# Substitutions in a minibinder against LolB

The target is the outer-membrane lipoprotein LolB from Thiobacillus denitrificans.

Target sequence: CATVAPPPQAAIPVPLADAWTLQGRLGVQTERESLSGQIRWQHGGGVDQVLLTSPLGQGVARIVRDPEGVSLELPGQPVRRATDVDTLTRDALGYELPVAGLAWWIQARPDPLREAAVALGDDGRPARIVQDGWTIDYLQYGADARPRKLVVSRAGLEIRLVADSWQSAP

Starting binder sequence: SDYEDREFENYEELLEFLLRLRDEIPDDEEFEEIVRRLLENYFEVPFSDEFVERFVRFLDRQR

Co-folded model of the target and the binder:
Amino acid sequence: CATVAPPPQAAIPVPLADAWTLQGRLGVQTERESLSGQIRWQHGGGVDQVLLTSPLGQGVARIVRDPEGVSLELPGQPVRRATDVDTLTRDALGYELPVAGLAWWIQARPDPLREAAVALGDDGRPARIVQDGWTIDYLQYGADARPRKLVVSRAGLEIRLVADSWQSAP
Amino acid sequence: SDYEDREFENYEELLEFLLRLRDEIPDDEEFEEIVRRLLENYFEVPFSDEFVERFVRFLDRQR
């Protein structure tokens, strides 16, 4: 069994931003179903705001994570609050969306507070990160040196994310 | 066949393309097959027959 090692230093650094907005597509495959939609994610100032919409253009969920906790709003339902985003998203959406880890993984880094395994590709950029029981595979990097396509997976769950646009805040 | 390799920059482009294509392909079964392929390529997950049928009805309401 492989042990988790400290992340190797990347040969070509992927840019890191403290604040950004991402727009893209999210595809989720579970053992029983596939789900799809668009994601708009605003990150900054210690806050994550994630809006998921269906391919039919209807809002599916709004997730807000801040230092005090996580809230999730579904259409026509009261806002739900919790400290654990994974449980909240699993119960409300039917799958875990690991927002805290994803905030690092979409920038090709592990969360620095926990152990991770990082494998570099031939270009010196991360090809795979394993952290918190998730495997993150980087399928494509864009011209801006940021991940364009990645797959976040664990047993019975695969989350595909395509970043259509990524903007850092000035 | 050429549409099957088509890439879209964003979802709005895909929708606009499908709306125009709907006028050219009025047969539901033929259009649903194209929609399935383009949606699966764009979102990179499979889509059920039921969802594709609902999606085509959604597109028809946008016309």
């Amino acid at each position: 069994c492989a042990t988790v090692a400290p992340p190797p230093q990347a040969a070509i650094p992927v840019p890191l931003a403290d604040a950004w907005t991402l727009q893209g597509r999210l595809g989720v495959q579970t053992e029983r179903e596939s789900l799809s939609g668009q994601i708009r994610w605003q990150h900054g100032g210690g806050v994550d705001q994630v809006l998921l919409t269906s391919p039919l253009g209807q809002g599916v969920a709004r997730i807000v994570r801040d230092p005090e906790g996580v809230s999730l709003e579904l259409p026509g339902q009261p806002v739900r609050r919790a400290t654990d985003v994974d449980t909240l998203t699993r119960d409300a959406l039917g799958y875990e969306l690991p927002v805290a880890g994803l905030a690092w993984w979409i920038q090709a880094r592990p969360d620095p507070l926990r152990e991770a395994a990082v494998a570099l590709g031939d270009d010196g950029r991360p090809a795979r990160i394993v952290q918190d029981g998730w495997t993150i595979d980087y399928l494509q990097y864009g011209a801006d040196a940021r991940p364009r396509k990645l797959v976040v997976s664990r047993a019975g769950l695969e989350i595909r994310l395509v970043a259509d646009s990524w903007q850092s805040a000035p | 066949s050429d549409y099957e390799d088509r890439e879209f920059e964003n979802y709005e482009e895909l929708l606009e393309f499908l709306l125009r294509l709907r006028d050219e392909i009025p047969d539901d079964e033929e259009f649903e097959e194209i929609v399935r392929r383009l949606l699966e390529n764009y979102f990179e997950v499979p889509f059920s027959d039921e969802f594709v049928e609902r999606f085509v009805r959604f597109l028809d309401r946008q016309r």

Every structure and effect described here comes from computational prediction of the interface, not from measurement.

## Y11T/Y42W/F43Q

Y11T/Y42W/F43Q is predicted to weaken binding greatly, so the starting design remains the baseline. There, binder Tyr11 in helix 1 lies against target Gln38 and Pro55. In helix 2, Tyr42 engages target Arg25 and Asp164, while Phe43 covers target Arg25, Ser36, Gly37 and Pro55. The candidate cannot be placed reliably, and this comparison does not separate the three substitutions.

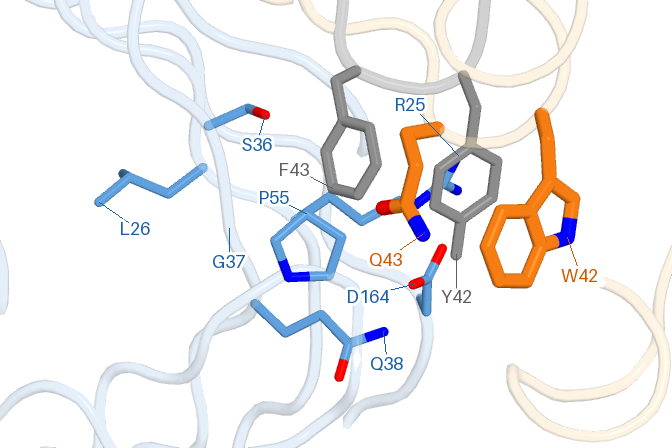
F43Q and Y42W near target Arg25, Gln38, Pro55 and Asp164, with old side chains gray, new ones orange and target residues blue. Throughout, dashed lines are the polar contacts of just the one model drawn; the text counts only contacts that most of the models share.

## V45Y

With V45Y, predicted affinity is lower, and the substitution is dropped. Val45, in the binder loop after helix 2, rests on target Gly27, where the strand offers only backbone. Tyrosine may be too bulky for so close an approach, though the candidate has no dependable pose to confirm it.

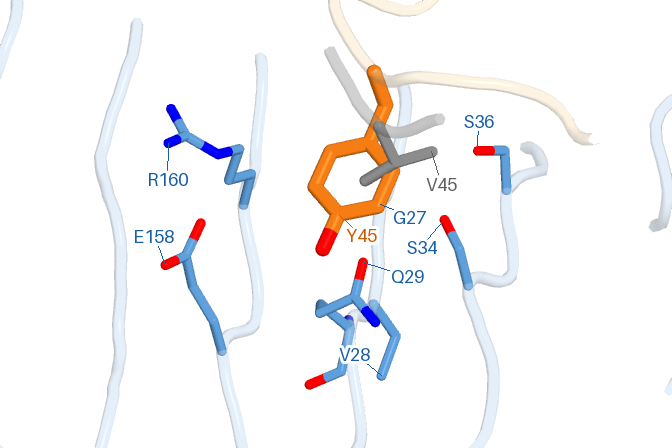
V45Y beside target Gly27, Val28, Gln29 and Ser34.

## Y42F

Y42F leaves the modelled interaction about as strong, and the baseline stands. Phenylalanine keeps both the packing and the backbone hydrogen bond with target Arg25, but lacks the hydroxyl that bonded to target Asp164. Elsewhere, binder Asn10 settles against Asp164, and binder Phe55 loses touch with target Pro55. The hydroxyl appears dispensable.

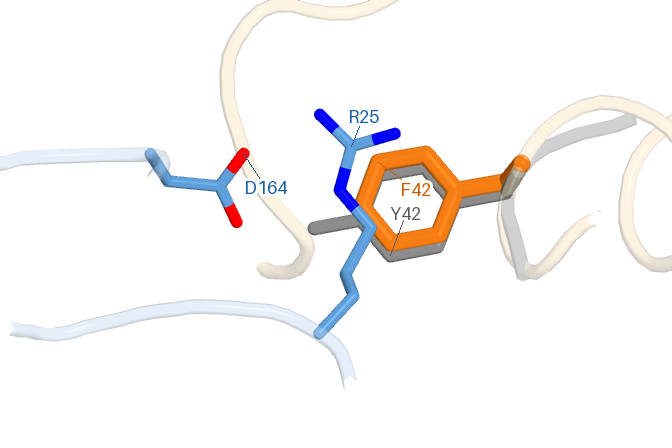
Y42F with target Arg25 and Asp164.

## Y11M

Y11M is disfavored by the calculation and is not kept. Binder Tyr11 both packs against the target and hydrogen-bonds to the backbone of its Pro55. Methionine is hydrophobic but has neither a rigid ring nor a hydroxyl, and the binder's placement becomes uncertain. Hydrophobicity alone seems insufficient here.

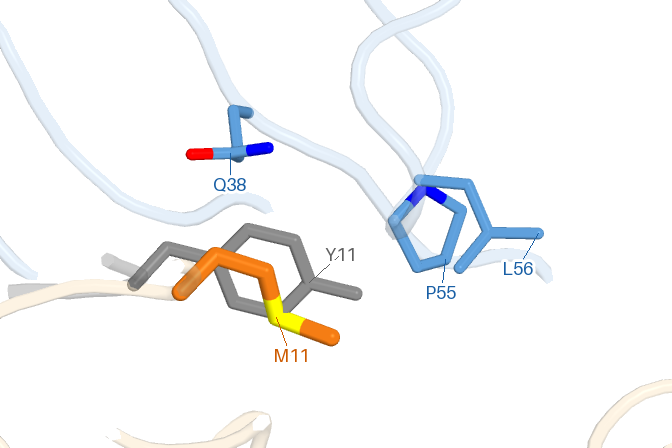
Y11M near target Gln38, Pro55 and Leu56.

## F43Q

On its own, F43Q is expected to hurt badly, and it is discarded. A flexible, polar amide replaces the ring that spanned target Ser36 and Gly37 and reached Arg25 and Pro55, and no trustworthy pose emerges. This patch probably needs a broad, largely nonpolar face, whose loss could be enough to explain the first candidate's result.

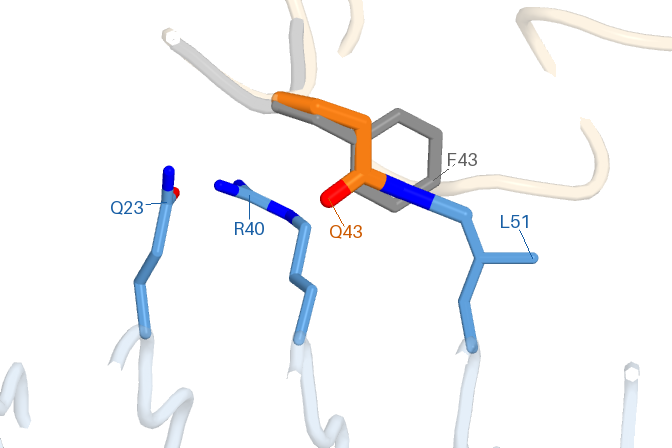
F43Q, with the old binder superimposed on the new pose and target Gln23, Arg40 and Leu51 drawn.

## Y11H/P46Q

The modelled interaction gets much weaker with Y11H/P46Q, so neither substitution is retained. Histidine is shorter than tyrosine and may not reach the backbone of target Pro55. Binder Pro46 touches target Gln29 and Ser34, with a backbone hydrogen bond to the latter, and glutamine may loosen this loop. With the complex poorly defined, either change could be responsible.

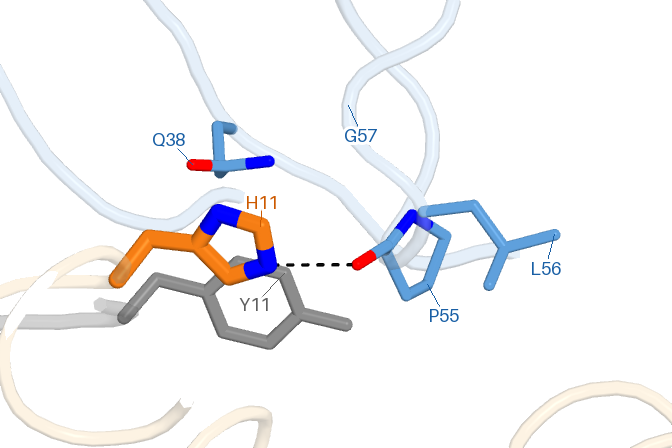
Y11H alongside target Gln38, Pro55, Leu56 and Gly57.

## F43Y

F43Y is predicted to strengthen binding greatly, and this candidate becomes the baseline. The ring keeps its contacts with target Arg25, Ser36, Gly37 and Pro55, and the side chain now also packs against and hydrogen-bonds to target Gln38. Binder Tyr42 gains a hydrogen bond to Arg25 as well. The likely advantage is that the added hydroxyl finds a polar partner without sacrificing any aromatic packing.

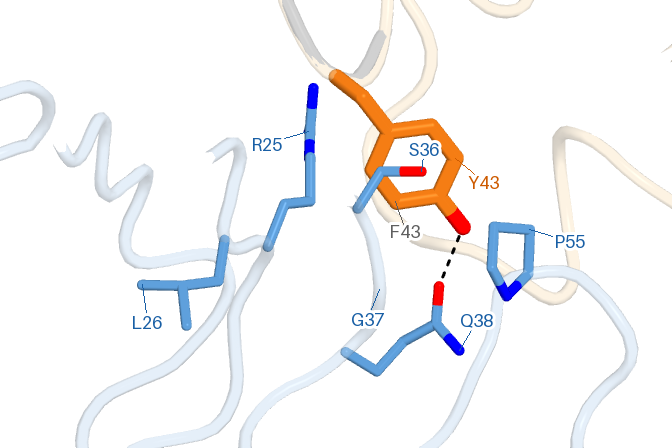
F43Y among target Arg25, Ser36, Gly37, Gln38 and Pro55.

## E9D/D23R/Y42F

Predicted affinity is essentially unchanged by E9D/D23R/Y42F, which is not carried forward. Binder loop residue 9 only grazes the target with either acid, and residue 23 in helix 1 makes no lasting contact. Phe42 gives up the side-chain hydrogen bond to target Arg25 but retains the backbone bond and packing, while binder Tyr11 gains a bond to the backbone of target Gly57. Again, the hydroxyl at 42 looks optional.

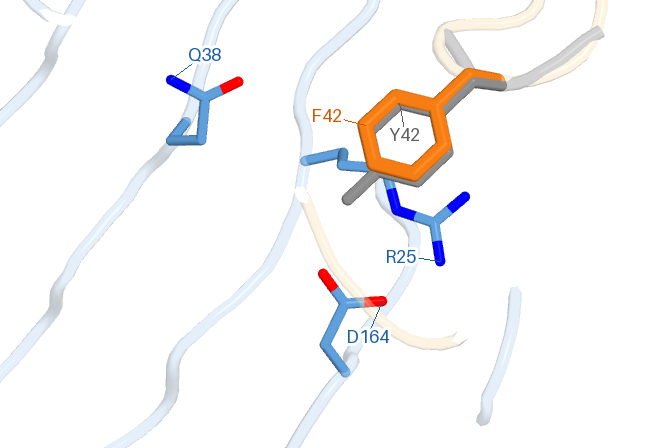
Y42F near target Arg25, Gln38 and Asp164.

## Y11R/Y43D

Y11R/Y43D is strongly disfavored by the calculation, and both tyrosines stay. In the baseline, each lies against target Gln38 and Pro55 and contributes a hydrogen bond; the candidate finds no convincing position. Charged groups are costly to bury and are probably poor replacements for these rings, although the two effects cannot be separated.

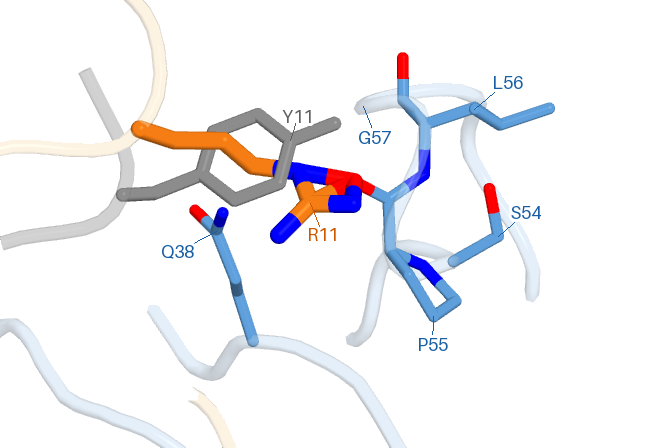
Y11R with target Gln38, Ser54, Pro55, Leu56 and Gly57.

## Y43F/F58Y

Predicted affinity is far lower for Y43F/F58Y, and the baseline holds. Binder residue 43 loses its packing and hydrogen bond with target Gln38, and binder Phe47 and Phe55 come away from target Pro55. Residue 58, in helix 3, meets target Leu56 with either ring. Given the earlier effect of F43Y alone, its reversal is the likelier cause, but F58Y is not cleared.

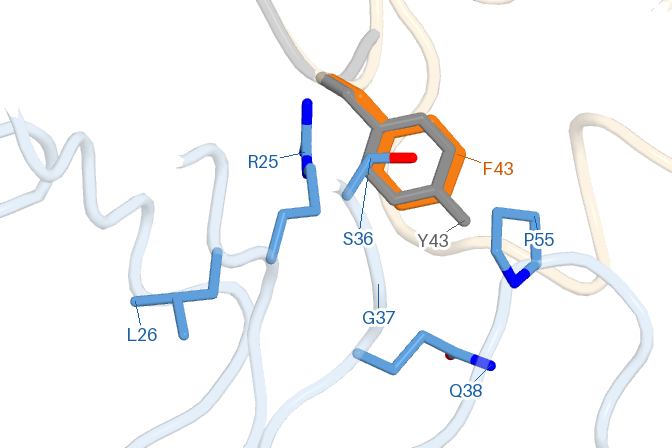
Y43F beside target Arg25, Ser36, Gly37, Gln38 and Pro55.

## Y42F/Y43F/E44G

The modelled interaction probably gets weaker with Y42F/Y43F/E44G, and the candidate is set aside. Removing the hydroxyls costs hydrogen bonds to target Arg25 and Gln38, and binder Phe47 and Phe55 again leave target Pro55. Glycine at loop position 44 removes salt bridges to target Lys149 and Arg160. Binder Glu7 now pairs with Lys149, and binder Glu9 forms a backbone hydrogen bond to target Arg148, which may partly compensate.

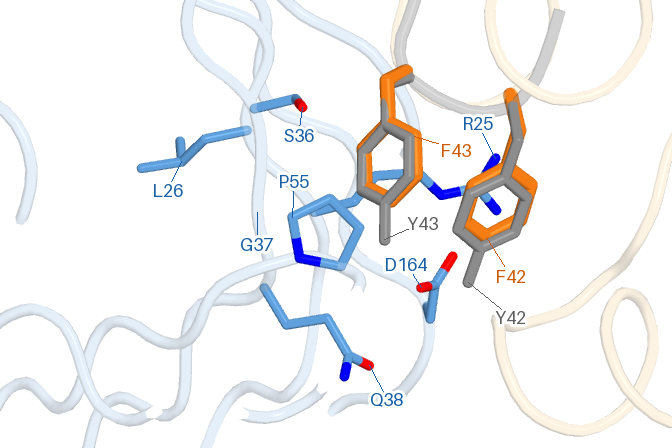
Y43F and Y42F with target Arg25, Gln38, Pro55 and Asp164.

## Y43H

Y43H is predicted to weaken binding sharply and is rejected. The binder no longer has a well-defined place on the target. Histidine is aromatic, but its smaller, more polar ring presumably neither covers target Gly37 and Pro55 as well as a six-membered ring nor reaches Gln38 as tyrosine does.

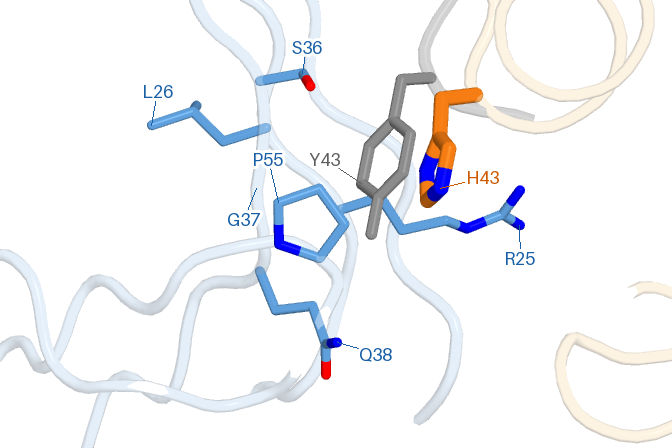
Y43H near target Arg25, Ser36, Gly37, Gln38 and Pro55.

## Y42F/F51L

Y42F/F51L is expected to help slightly, and both substitutions enter the baseline. Binder Phe42 still holds target Arg25 through packing and a backbone hydrogen bond. In helix 3, Phe51 lay against target Pro55 and Leu56, whereas Leu51 merely brushes Ser36 and Leu56. The earlier neutrality of Y42F hints at a role for F51L, but the contacts do not explain the gain.

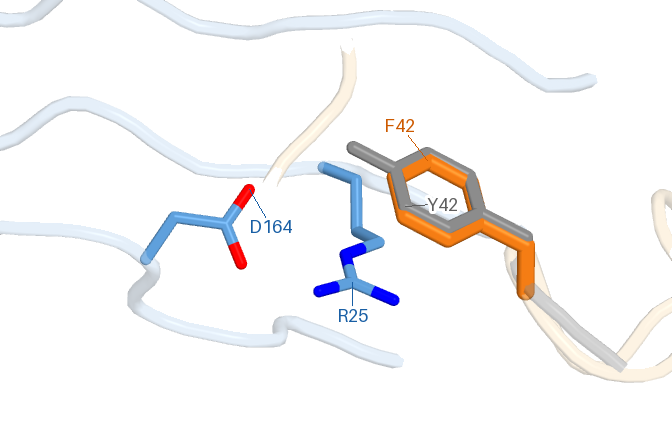
Y42F beside target Arg25 and Asp164.

## E9D/E44G/R54K

Predicted affinity is slightly higher with E9D/E44G/R54K, making this candidate the baseline. Binder residue 9 stays at the fringe of target Arg25, Arg148 and Asp164, and residue 54 in helix 3 still only skims target Leu56. Gly44 forfeits the salt bridges to target Lys149 and Arg160, suggesting that they contribute little, as is common for exposed ion pairs. No new contact accounts for the improvement, and no single substitution can be credited.

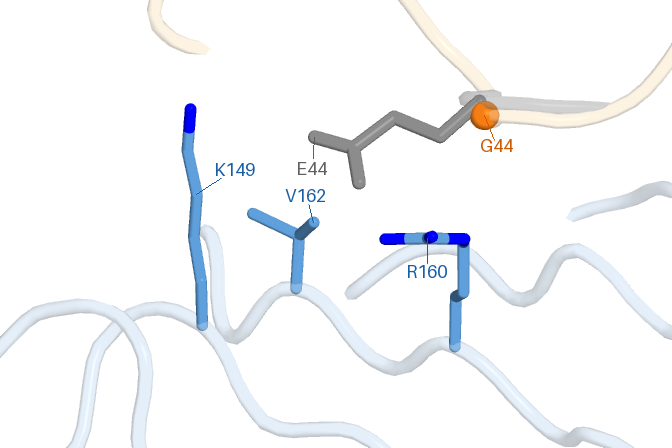
E44G with target Lys149, Arg160 and Val162.

## L15I/L38A

L15I/L38A makes no appreciable difference to predicted binding and is not adopted. These binder positions, in helices 1 and 2, make no persistent contact with the target before or after, which fits the neutral outcome.

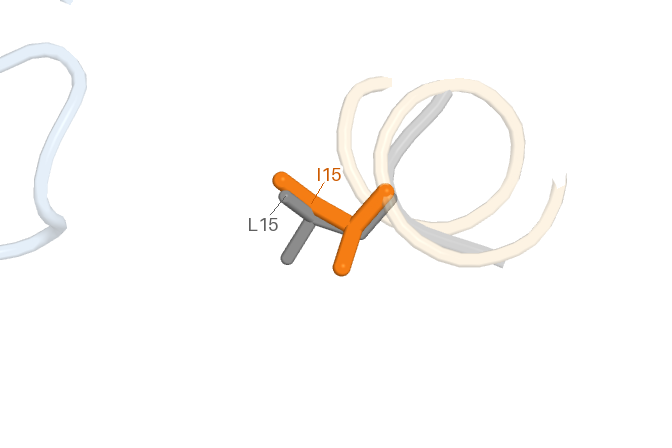
L15I, with no target residue close enough to be drawn.

## What LolB wants from a binder

The best design of the run carries E9D/Y42F/F43Y/E44G/F51L/R54K. Its interface is confidently modelled, and its predicted affinity is much higher than that of the starting design.

Final binder sequence: SDYEDREFDNYEELLEFLLRLRDEIPDDEEFEEIVRRLLENFYGVPFSDELVEKFVRFLDRQR

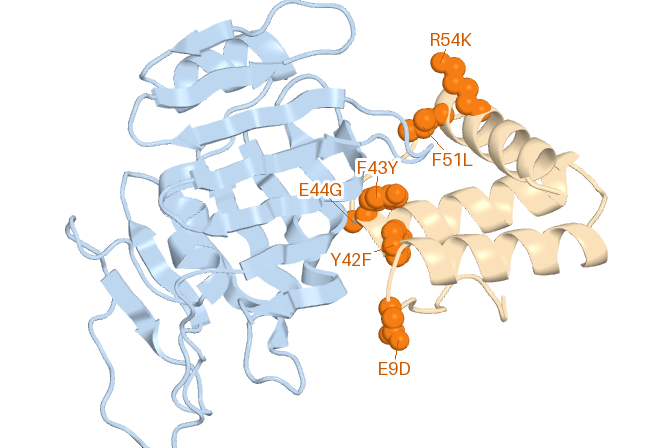
The whole final complex, with the target pale blue, the binder pale orange and side chains that differ from the start as orange spheres.

Above all, the predictions favor tyrosine at binder position 43, where its ring covers the target surface around Gly37 and its hydroxyl reaches Gln38. They also favor tyrosine at 11, which packs against target Pro55 and bonds to its backbone. Position 42 accepts phenylalanine or tyrosine against target Arg25, and position 45 prefers compact valine to tyrosine over target Gly27. Binder Phe47, Phe55 and Phe58 complete the nonpolar cover of target Pro55 and Leu56, though none is tested alone.

The calculation tolerates losing the Glu44 salt bridges and the Phe51 ring, at least in the combinations carried forward. It disfavors glutamine or histidine at 43, methionine at 11, and charges at both positions together. The predicted preference is for aromatic rings laid on the target's strands and the adjoining Pro55 loop, with hydroxyls where they can reach Gln38 and the loop backbone.